A binder to this helix-turn-helix protein from Jatrophihabitans faced a chemically mixed site, where greasy side chains lay beside charged ones and exposed backbone. It had to bury the nonpolar surface without stranding polar groups that lost their water.

Target: MQMRVRDLAALTAYVRLLGVSQRRLAGDAGVGHATVNHLLSGRRRHCSAETAAAIERALGCPSGLFFEPVDPVEARVLATRRVTR

Starting nanobody, with both chains numbered sequentially: QVQLQESGGGLVQAGGSLRLSCAASGSDVSSSVMGWYRQAPGKEREFVATINGGGDTLYADSVKGRFTISRDNAKNTVYLQMNSLKPEDTAVYYCAVNILDYRPGTPAKLYWGQGTQVTVSS

Computed backbone of the complex, before any changes:
């Protein structure tokens, strides 16, 4: 299942409030530095449900606060584009 | 381990105000991000407001301009001032604290209070 960043400004504001580096967040979540950087910069808007959950656990926030499911139609488009990672 | 105790909920008419308090015990939370979340019947728990140790705040769009989060570190307590209340604000309000472990690879821990009921009548 593909997930989308619900509100990039809210996500980046929360990371700033928490005071953790992108490197620390990536390490805590068990995801690549580039993945975190691209999601927080807005270069990447989508990720797997596993990645979204890992990031939210590392942030210590409720599940679903920053990531939402992609609707079925959009999910099919993303799958046909062969989104890497 | 930290324990959180909310208070200040109740029944209020639309347009009224309430002030919620959340006292932390068992740990000094003065450097931690604390916040308020709410859950209406049949809905998922939603974000309301957060504040960090430095006093920086973040609000949900639905409460901006009406709710104010603040903290008193001497009392190890966070507050939510709720003005211009609407029936849509009716929910159980939960206090939460985000405790970061200093060790890399250890996710933050989120601790919850028991919740306090806020009911806004028309």
């Amino acid at each position: 299942m593909q997930m989308r960043v619900r509100d990039l400004a809210a996500l980046t504001a929360y990371v700033r409030l928490l005071g953790v580096s992108q490197r620390r967040l990536a390490g805590d979540a068990g995801v690549g530095h580039a993945t975190v950087n691209h999601l927080l910069s807005g270069r990447r808007r989508h990720c797997s449900a596993e990645t979204a959950a890992a990031i939210e656990r590392a942030l210590g926030c409720p599940s679903g606060l920053f990531f939402e499911p992609v609707d079925p139609v959009e999910a099919r488009v993303l799958a046909t584009r062969r989104v890497t990672r | 381990q930290v324990q959180l105790q909310e208070s200040g909920g109740g029944l209020v008419q639309a347009g009224g105000s309430l002030r919620l308090s959340c006292a932390a015990s068992g740990s000094d939370v003065s450097s931690s991000v604390m916040g308020w979340y709410r859950q209406a019947p049949g809905k998922e728990r939603e974000f309301v407001a957060t504040i960090n140790g430095g006093g920086d705040t973040l609000y949900a769009d639905s409460v901006k301009g009406r709710f104010t989060i603040s903290r008193d570190n001497a009392k190890n307590t966070v507050y939510l001032q709720m003005n211009s209340l609407k029936p849509e604000d009716t929910a159980v309000y939960y206090c939460a604290v985000n405790i970061l472990d200093y060790r890399p690879g250890t996710p933050a821990k989120l601790y919850w209070g028991q919740g306090t009921q806020v009911t806004v009548s028309s």

The structures were modeled and every outcome was a prediction drawn from them, with nothing measured. Initially, the nanobody's CDR1 and CDR2 gathered around the target's L17, its framework covered the target's P62 and L65, and CDR3 reached toward the target's R24 and D28. Only the nanobody was mutated.

The first variant, L100G/G105V, altered CDR3, where L100 packed against the target's V20 and G105 made a backbone hydrogen bond to the target's D28. With these mutations in place, predicted binding was far weaker than for the starting design. No reliable pose emerged, so lost packing and a crowded loop were both plausible causes.

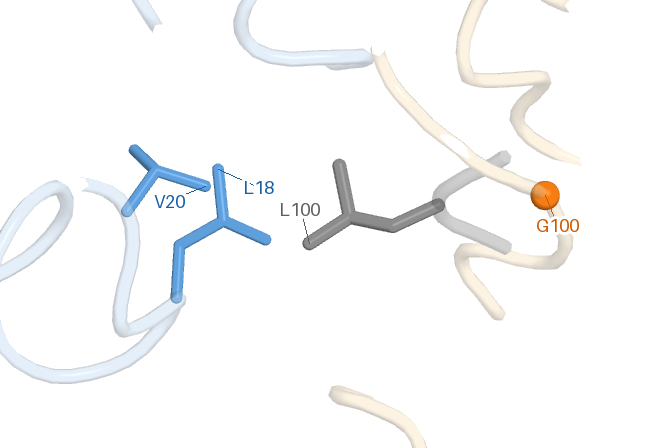
L100G near target L18 and V20, laid onto the earlier pose, with the old side chain gray, the new one orange and target residues blue. Throughout, dashed lines are the polar contacts of just the one model drawn; the text goes by what most predictions agree on, which may be fewer bonds.

N98T/Y102R also changed CDR3. N98 hydrogen-bonded to the target's Y14 and the backbone of its L59 and G60, while Y102 grazed its R24. For predicted binding, the pair was highly beneficial, and it became the best design so far. T98 kept only the bond and packing with G60, R102 remained peripheral, and framework Y37 gained packing on the target's L65. Threonine's compact, branched shape may have fitted better, though neither mutation was tested alone.

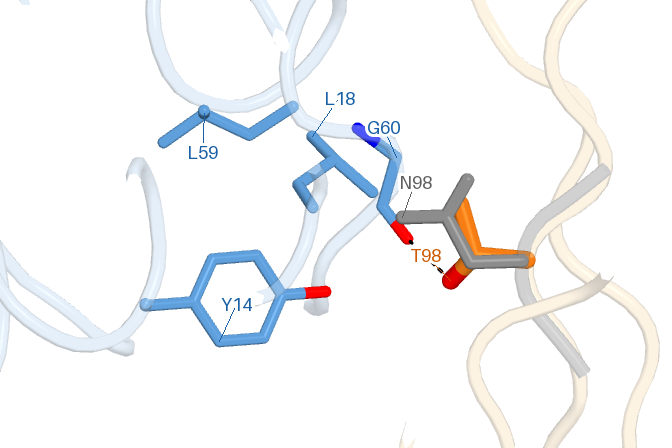
N98T beside target Y14, L59 and G60.

In L100V/R102V/P107S, the replaced residues had rested on the target's V20 and brushed its R24 and R57, respectively. Judged against the best design so far, the trio conferred essentially no change in predicted binding and was not kept. V100 shifted to the target's L18, V102 stayed marginal, and S107 packed on R57. Arginine at 102 thus looked dispensable.

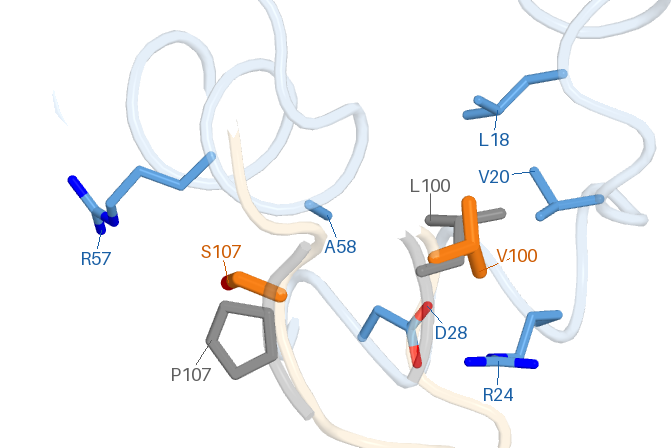
L100V and P107S with target L18, V20 and R57.

T98S removed a methyl group from the residue bonded to the target's G60 backbone. With serine in place, modeled binding was far weaker. S98 retained that bond and added one to the target's L59, while packing on the target's L17 passed from V33 to L58. Serine and asparagine both made more hydrogen bonds than threonine in poorer designs, suggesting that shape mattered more here.

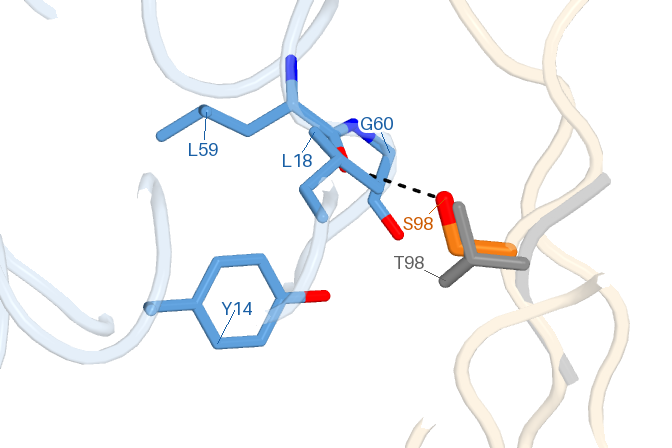
T98S beside target L59 and G60.

D101E/L110Y enlarged two CDR3 residues: D101, whose backbone bonded to the target's R24, and L110, which lay across the target's G60, C61 and P62. The combination was very harmful to predicted binding. E101 preserved the backbone bond, but Y110 packed only on G60, hinting that a flat ring followed this loop less well than leucine.

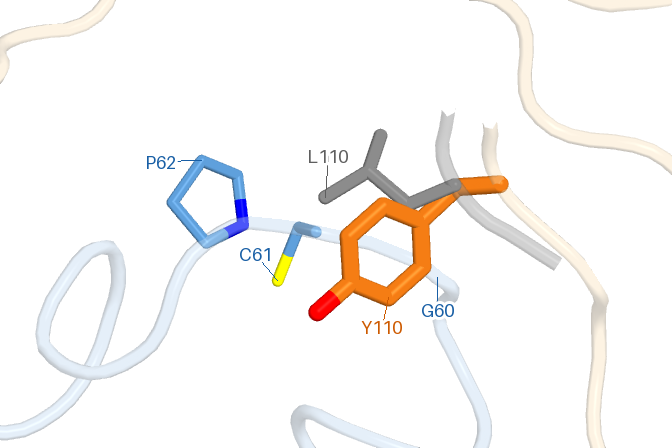
L110Y against target G60, C61 and P62.

D56Q/A108D/L110I replaced CDR2's D56, which skimmed the target's L17, along with A108, which lightly met the target's R57 through G60, and the loop-covering L110. Against the best design so far, it conferred greatly diminished computed binding. The model found no trustworthy pose. A carboxylate near backbone carbonyls could have been costly, but its effect could not be separated from the others.

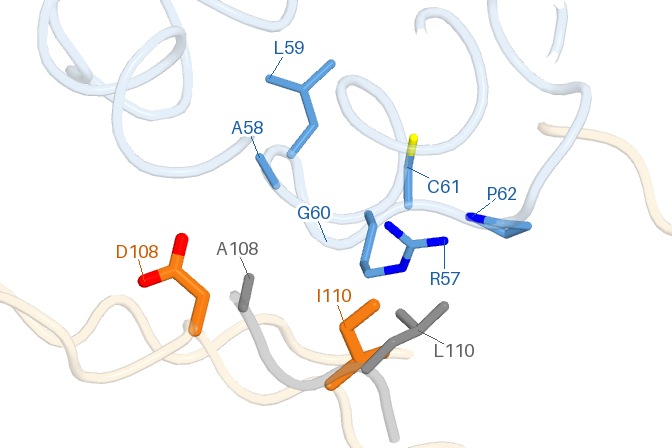
L110I and A108D along target R57 through P62.

P104W/L110Y put aromatic rings where P104 packed on the target's R24 and L110 on its G60 to P62 loop. With both in place, binding was predicted to be much weaker. W104 reached the target's R23 as well as R24, and Y110 kept all of leucine's partners. The contacts did not explain the loss.

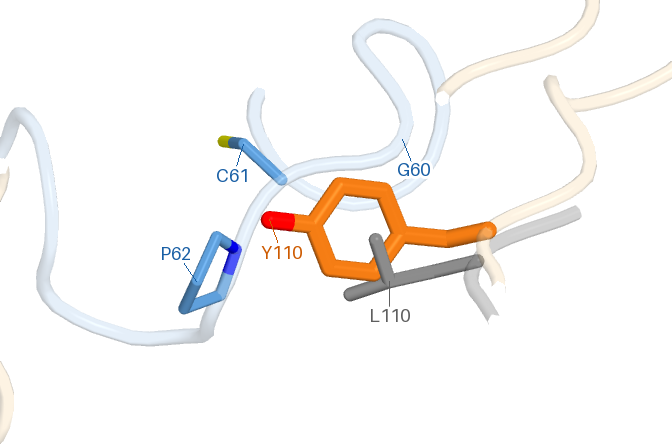
L110Y with target G60, C61 and P62.

D56Q/L110Y again changed the residues at the edge of the target's L17 and over its G60 to P62 loop. For modeled binding, this was severely harmful. Q56 remained marginal, and Y110 lost C61 and P62. Tyrosine's recurrence with different companions made it the likely liability.

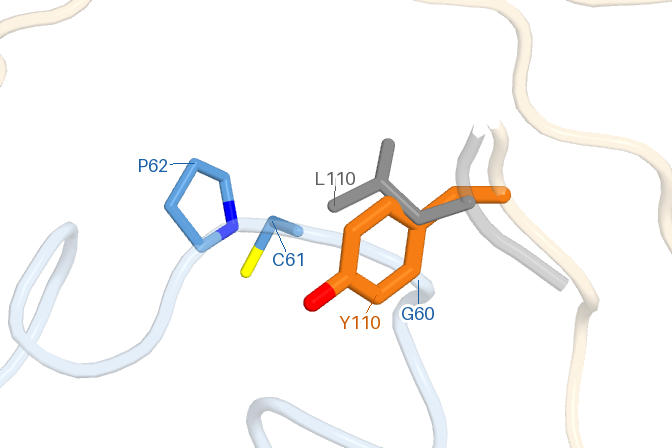
L110Y next to target G60 through P62.

L100R/P104R/A108G replaced CDR3 residues that packed on the target's V20 and R24 and grazed its R57 through G60, respectively. Judged against the best design so far, it conferred sharply diminished predicted binding. R100 only brushed the target's L18 and V20, R104 found no stable partner, and G108 made little contact, although P107 gained the target's A58. Losing a proline and adding a glycine may have loosened the loop.

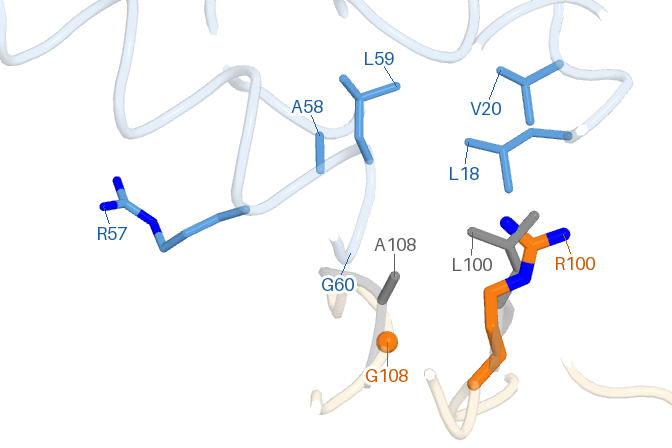
L100R and A108G near target L18, V20 and R57 through G60.

L100R alone then replaced the leucine resting on the target's V20. With it in place, expected binding was about the same, and it was set aside. R100 still packed on V20, formed a salt bridge with the target's D28 and bonded to the backbone of its A58 and L59. Repulsion from the target's nearby R24 and the cost of burying a charge probably offset these gains.

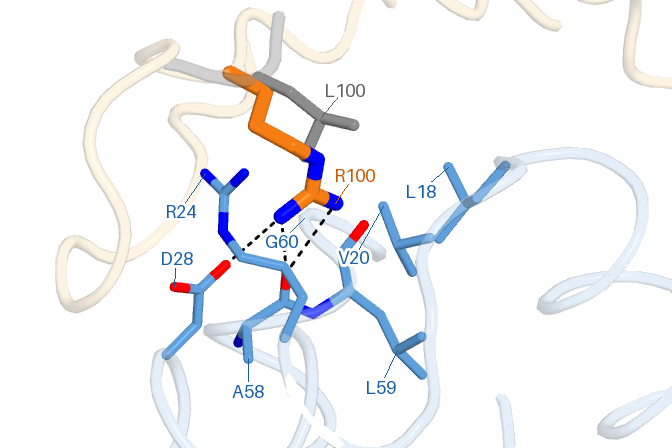
L100R among target V20, R24, D28, A58 and L59.

L110V shortened the side chain spanning the target's G60, C61 and P62. For predicted binding, it was harmful. V110 reached only G60, and a new backbone bond from A108 to the target's A58 did not make up the difference. This single mutation suggested that leucine's reach mattered.

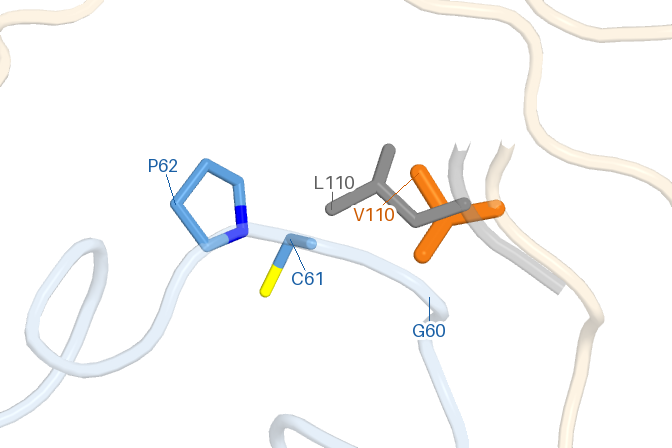
L110V beside target G60, C61 and P62.

T50S/L58R/A108T involved CDR2, where T50 lightly touched the target's Y14 and L17 and L58 packed on its A13 and Y14, plus A108 beside the target's R57 through G60. Relative to the best design so far, it conferred far poorer modeled binding. The nanobody adopted a different pose, with S50 on the target's L18, R58 on its V20 and T108 on its A10 and L65. Putting a charge on a nonpolar helix face may have disfavored the original arrangement.

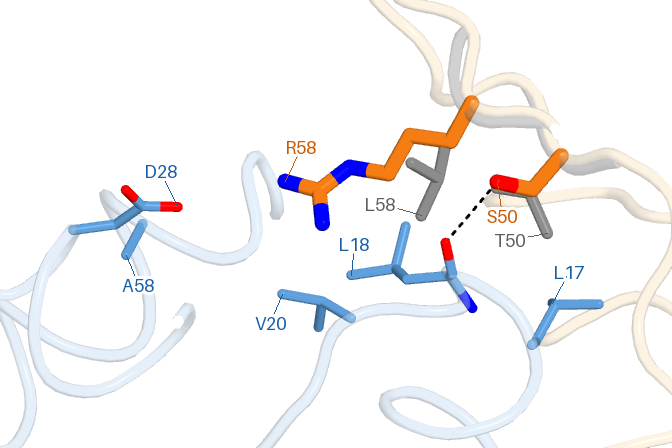
L58R and T50S near target L17, L18 and V20, with the old binder laid onto the new pose.

L100R/G105N/T106I changed the leucine on the target's V20 and two residues by its D28, which G105 bonded through the backbone and T106 merely grazed. With these in place, predicted binding was stronger, giving a new best design so far. R100 bridged to D28 and packed on the target's V20 and R24. N105 kept the backbone bond and added packing on the target's G27, while I106 made its own backbone bond to D28. Since L100R alone had been neutral, the gain presumably needed one or both companions, perhaps to seat the loop.

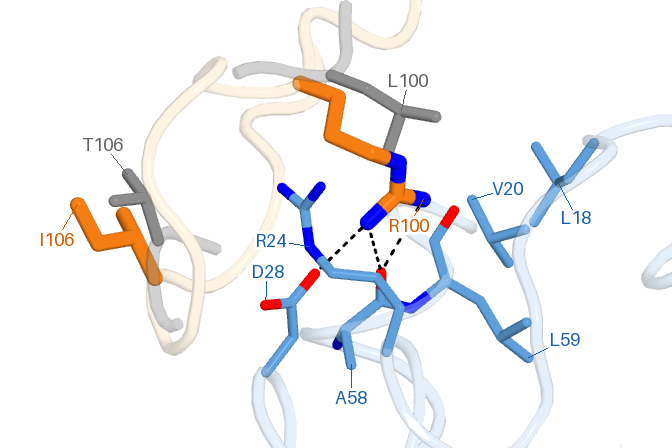
L100R and T106I with target V20, R24 and D28.

N105F/P107M enlarged residues that packed on the target's G27 and R57, respectively. For computed binding, the pair was harmful. Both kept their partners, but backbone bonds from I106 to the target's D28 and from A108 to its R57 disappeared. Extra bulk or the lost proline may have distorted the loop.

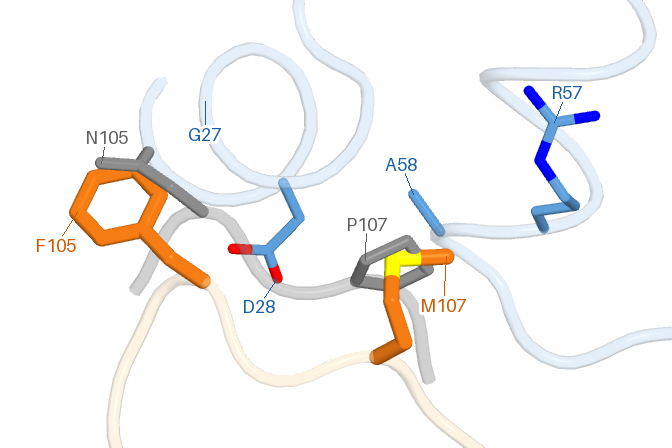
P107M and N105F near target G27, D28 and R57.

V33I/I51Y/P107S replaced CDR1's V33, which packed on the target's L17 and L18, CDR2's I51, which skimmed L17, and P107, which lay on the target's R57. Judged against the best design so far, it conferred greatly diminished predicted binding. The pose shifted, all three new residues made little or no contact, and CDR2 lost its packing on the target's Y14 and N52's bond to the L17 backbone. The larger side chains probably disturbed a snug fit.

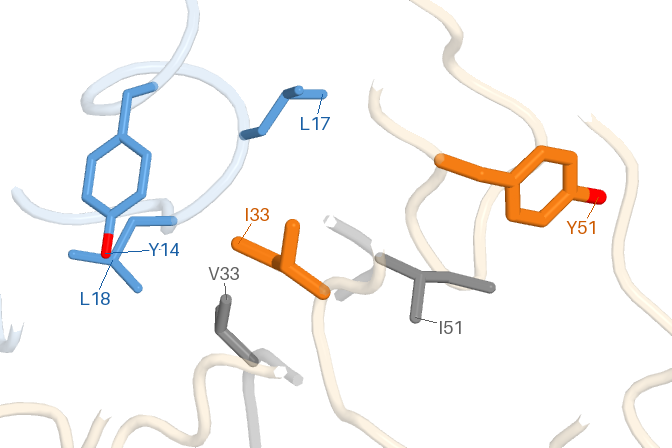
V33I and I51Y by target Y14, L17 and L18.

A108P changed a residue whose backbone now bonded to that of the target's R57. With proline in place, modeled binding was stronger, and this became the best design so far. Proline, lacking an amide hydrogen, gave up that bond and packed on the target's A58. Its ring may have held CDR3 in a favorable shape, outweighing this loss and minor ones at R100 and P107.

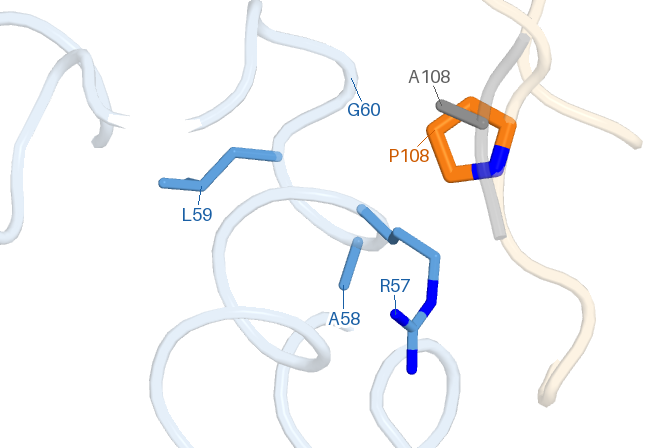
A108P along target R57 through G60.

P108G removed the ring resting on the target's A58. For predicted binding, it was very harmful. The backbone bond to the target's R57 returned, but T50 lost the target's Y14, and R100 stopped packing on the target's R24 while staying near its charge. The order of proline, alanine and glycine suggested that rigidity and compact packing counted for more than that bond.

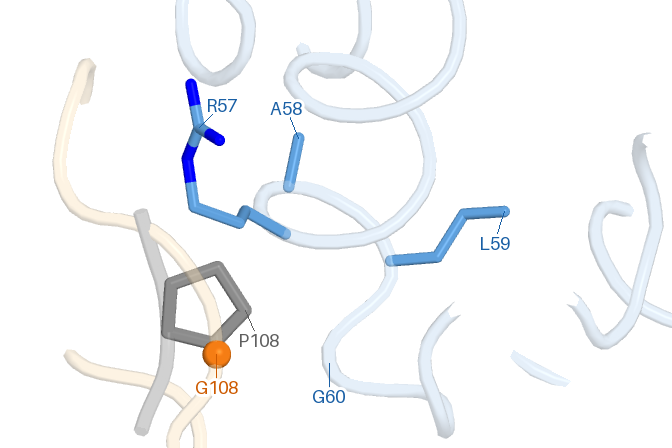
P108G along target R57 through G60.

D56N/R102S/P108L changed two residues that brushed the target's L17 and R24, and the proline on its A58. Compared with the best design so far, it conferred much poorer expected binding. N56 stayed marginal and S102 lost contact. L108 reached the target's L18 and L59, but T50 lost the target's Y14 and L17, and R100 lost its V20. Leucine may have wedged the surfaces apart.

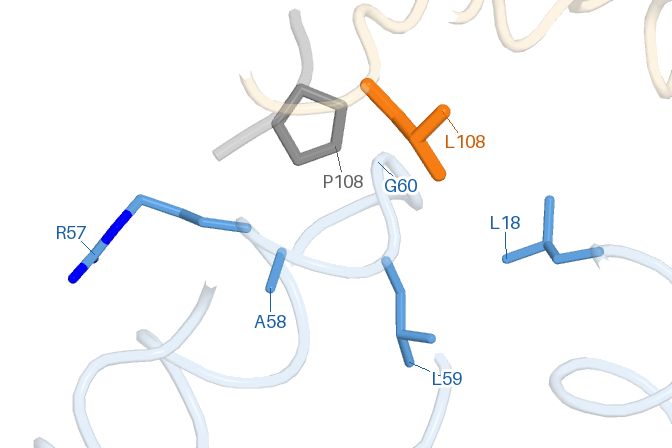
P108L with target L18, A58 and L59.

D56Y/D101E replaced one aspartate at the edge of the target's L17 and another whose backbone bonded to its R24. With both in place, predicted binding was about the same, so neither was kept. Y56 and L58 gained packing on L17, E101 kept its bond, and F47 lost the target's L65, perhaps an even trade. Glutamate's apparent harmlessness further implicated tyrosine in D101E/L110Y.

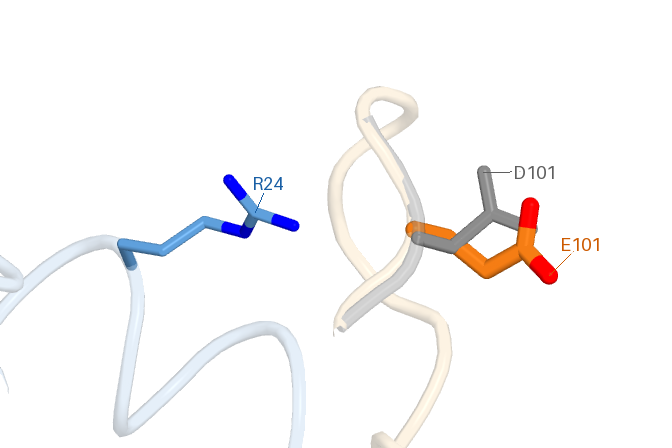
D101E beside target R24.

The best design overall carried N98T/L100R/Y102R/G105N/T106I/A108P. It had a confidently modeled interface and was predicted to bind far more strongly than the starting nanobody.

Final sequence: QVQLQESGGGLVQAGGSLRLSCAASGSDVSSSVMGWYRQAPGKEREFVATINGGGDTLYADSVKGRFTISRDNAKNTVYLQMNSLKPEDTAVYYCAVTIRDRRPNIPPKLYWGQGTQVTVSS

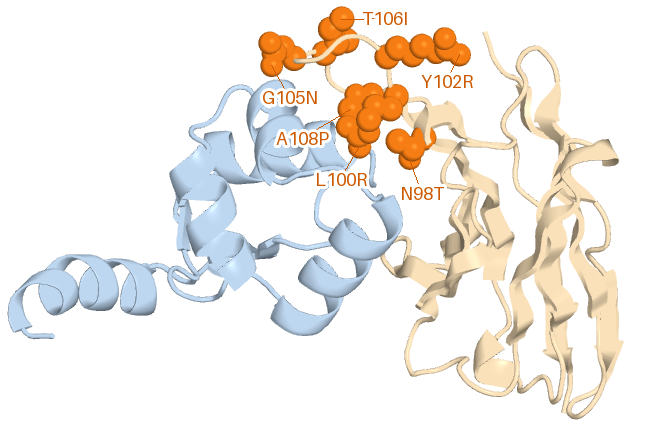
The final complex, with the target pale blue, the binder pale orange and side chains that differ from the start as orange spheres.

The predictions favored a close, largely nonpolar fit. The binder's V33, T50, N52 and L58 covered the target's helix from A13 to L18, while Y37, F47 and W112 covered its P62 and L65. Over the target's G60 to P62 loop, threonine was preferred at 98 and leucine at 110, and a rigid proline at 108 suited the target's A58. Near the target's R24 and D28, CDR3 relied largely on backbone bonds, with a salt-bridging arginine at 100 favored in company with N105 and I106. Positions 56, 101 and 102 appeared more tolerant.

The models argued against serine at 98, glycine at 108 and valine at 110, and less directly against tyrosine at 110 and added bulk or charge against the target's nonpolar helix. Extra hydrogen bonds alone did not reliably improve predicted binding, which seemed to depend more on side chains that fitted and a CDR3 that held its shape.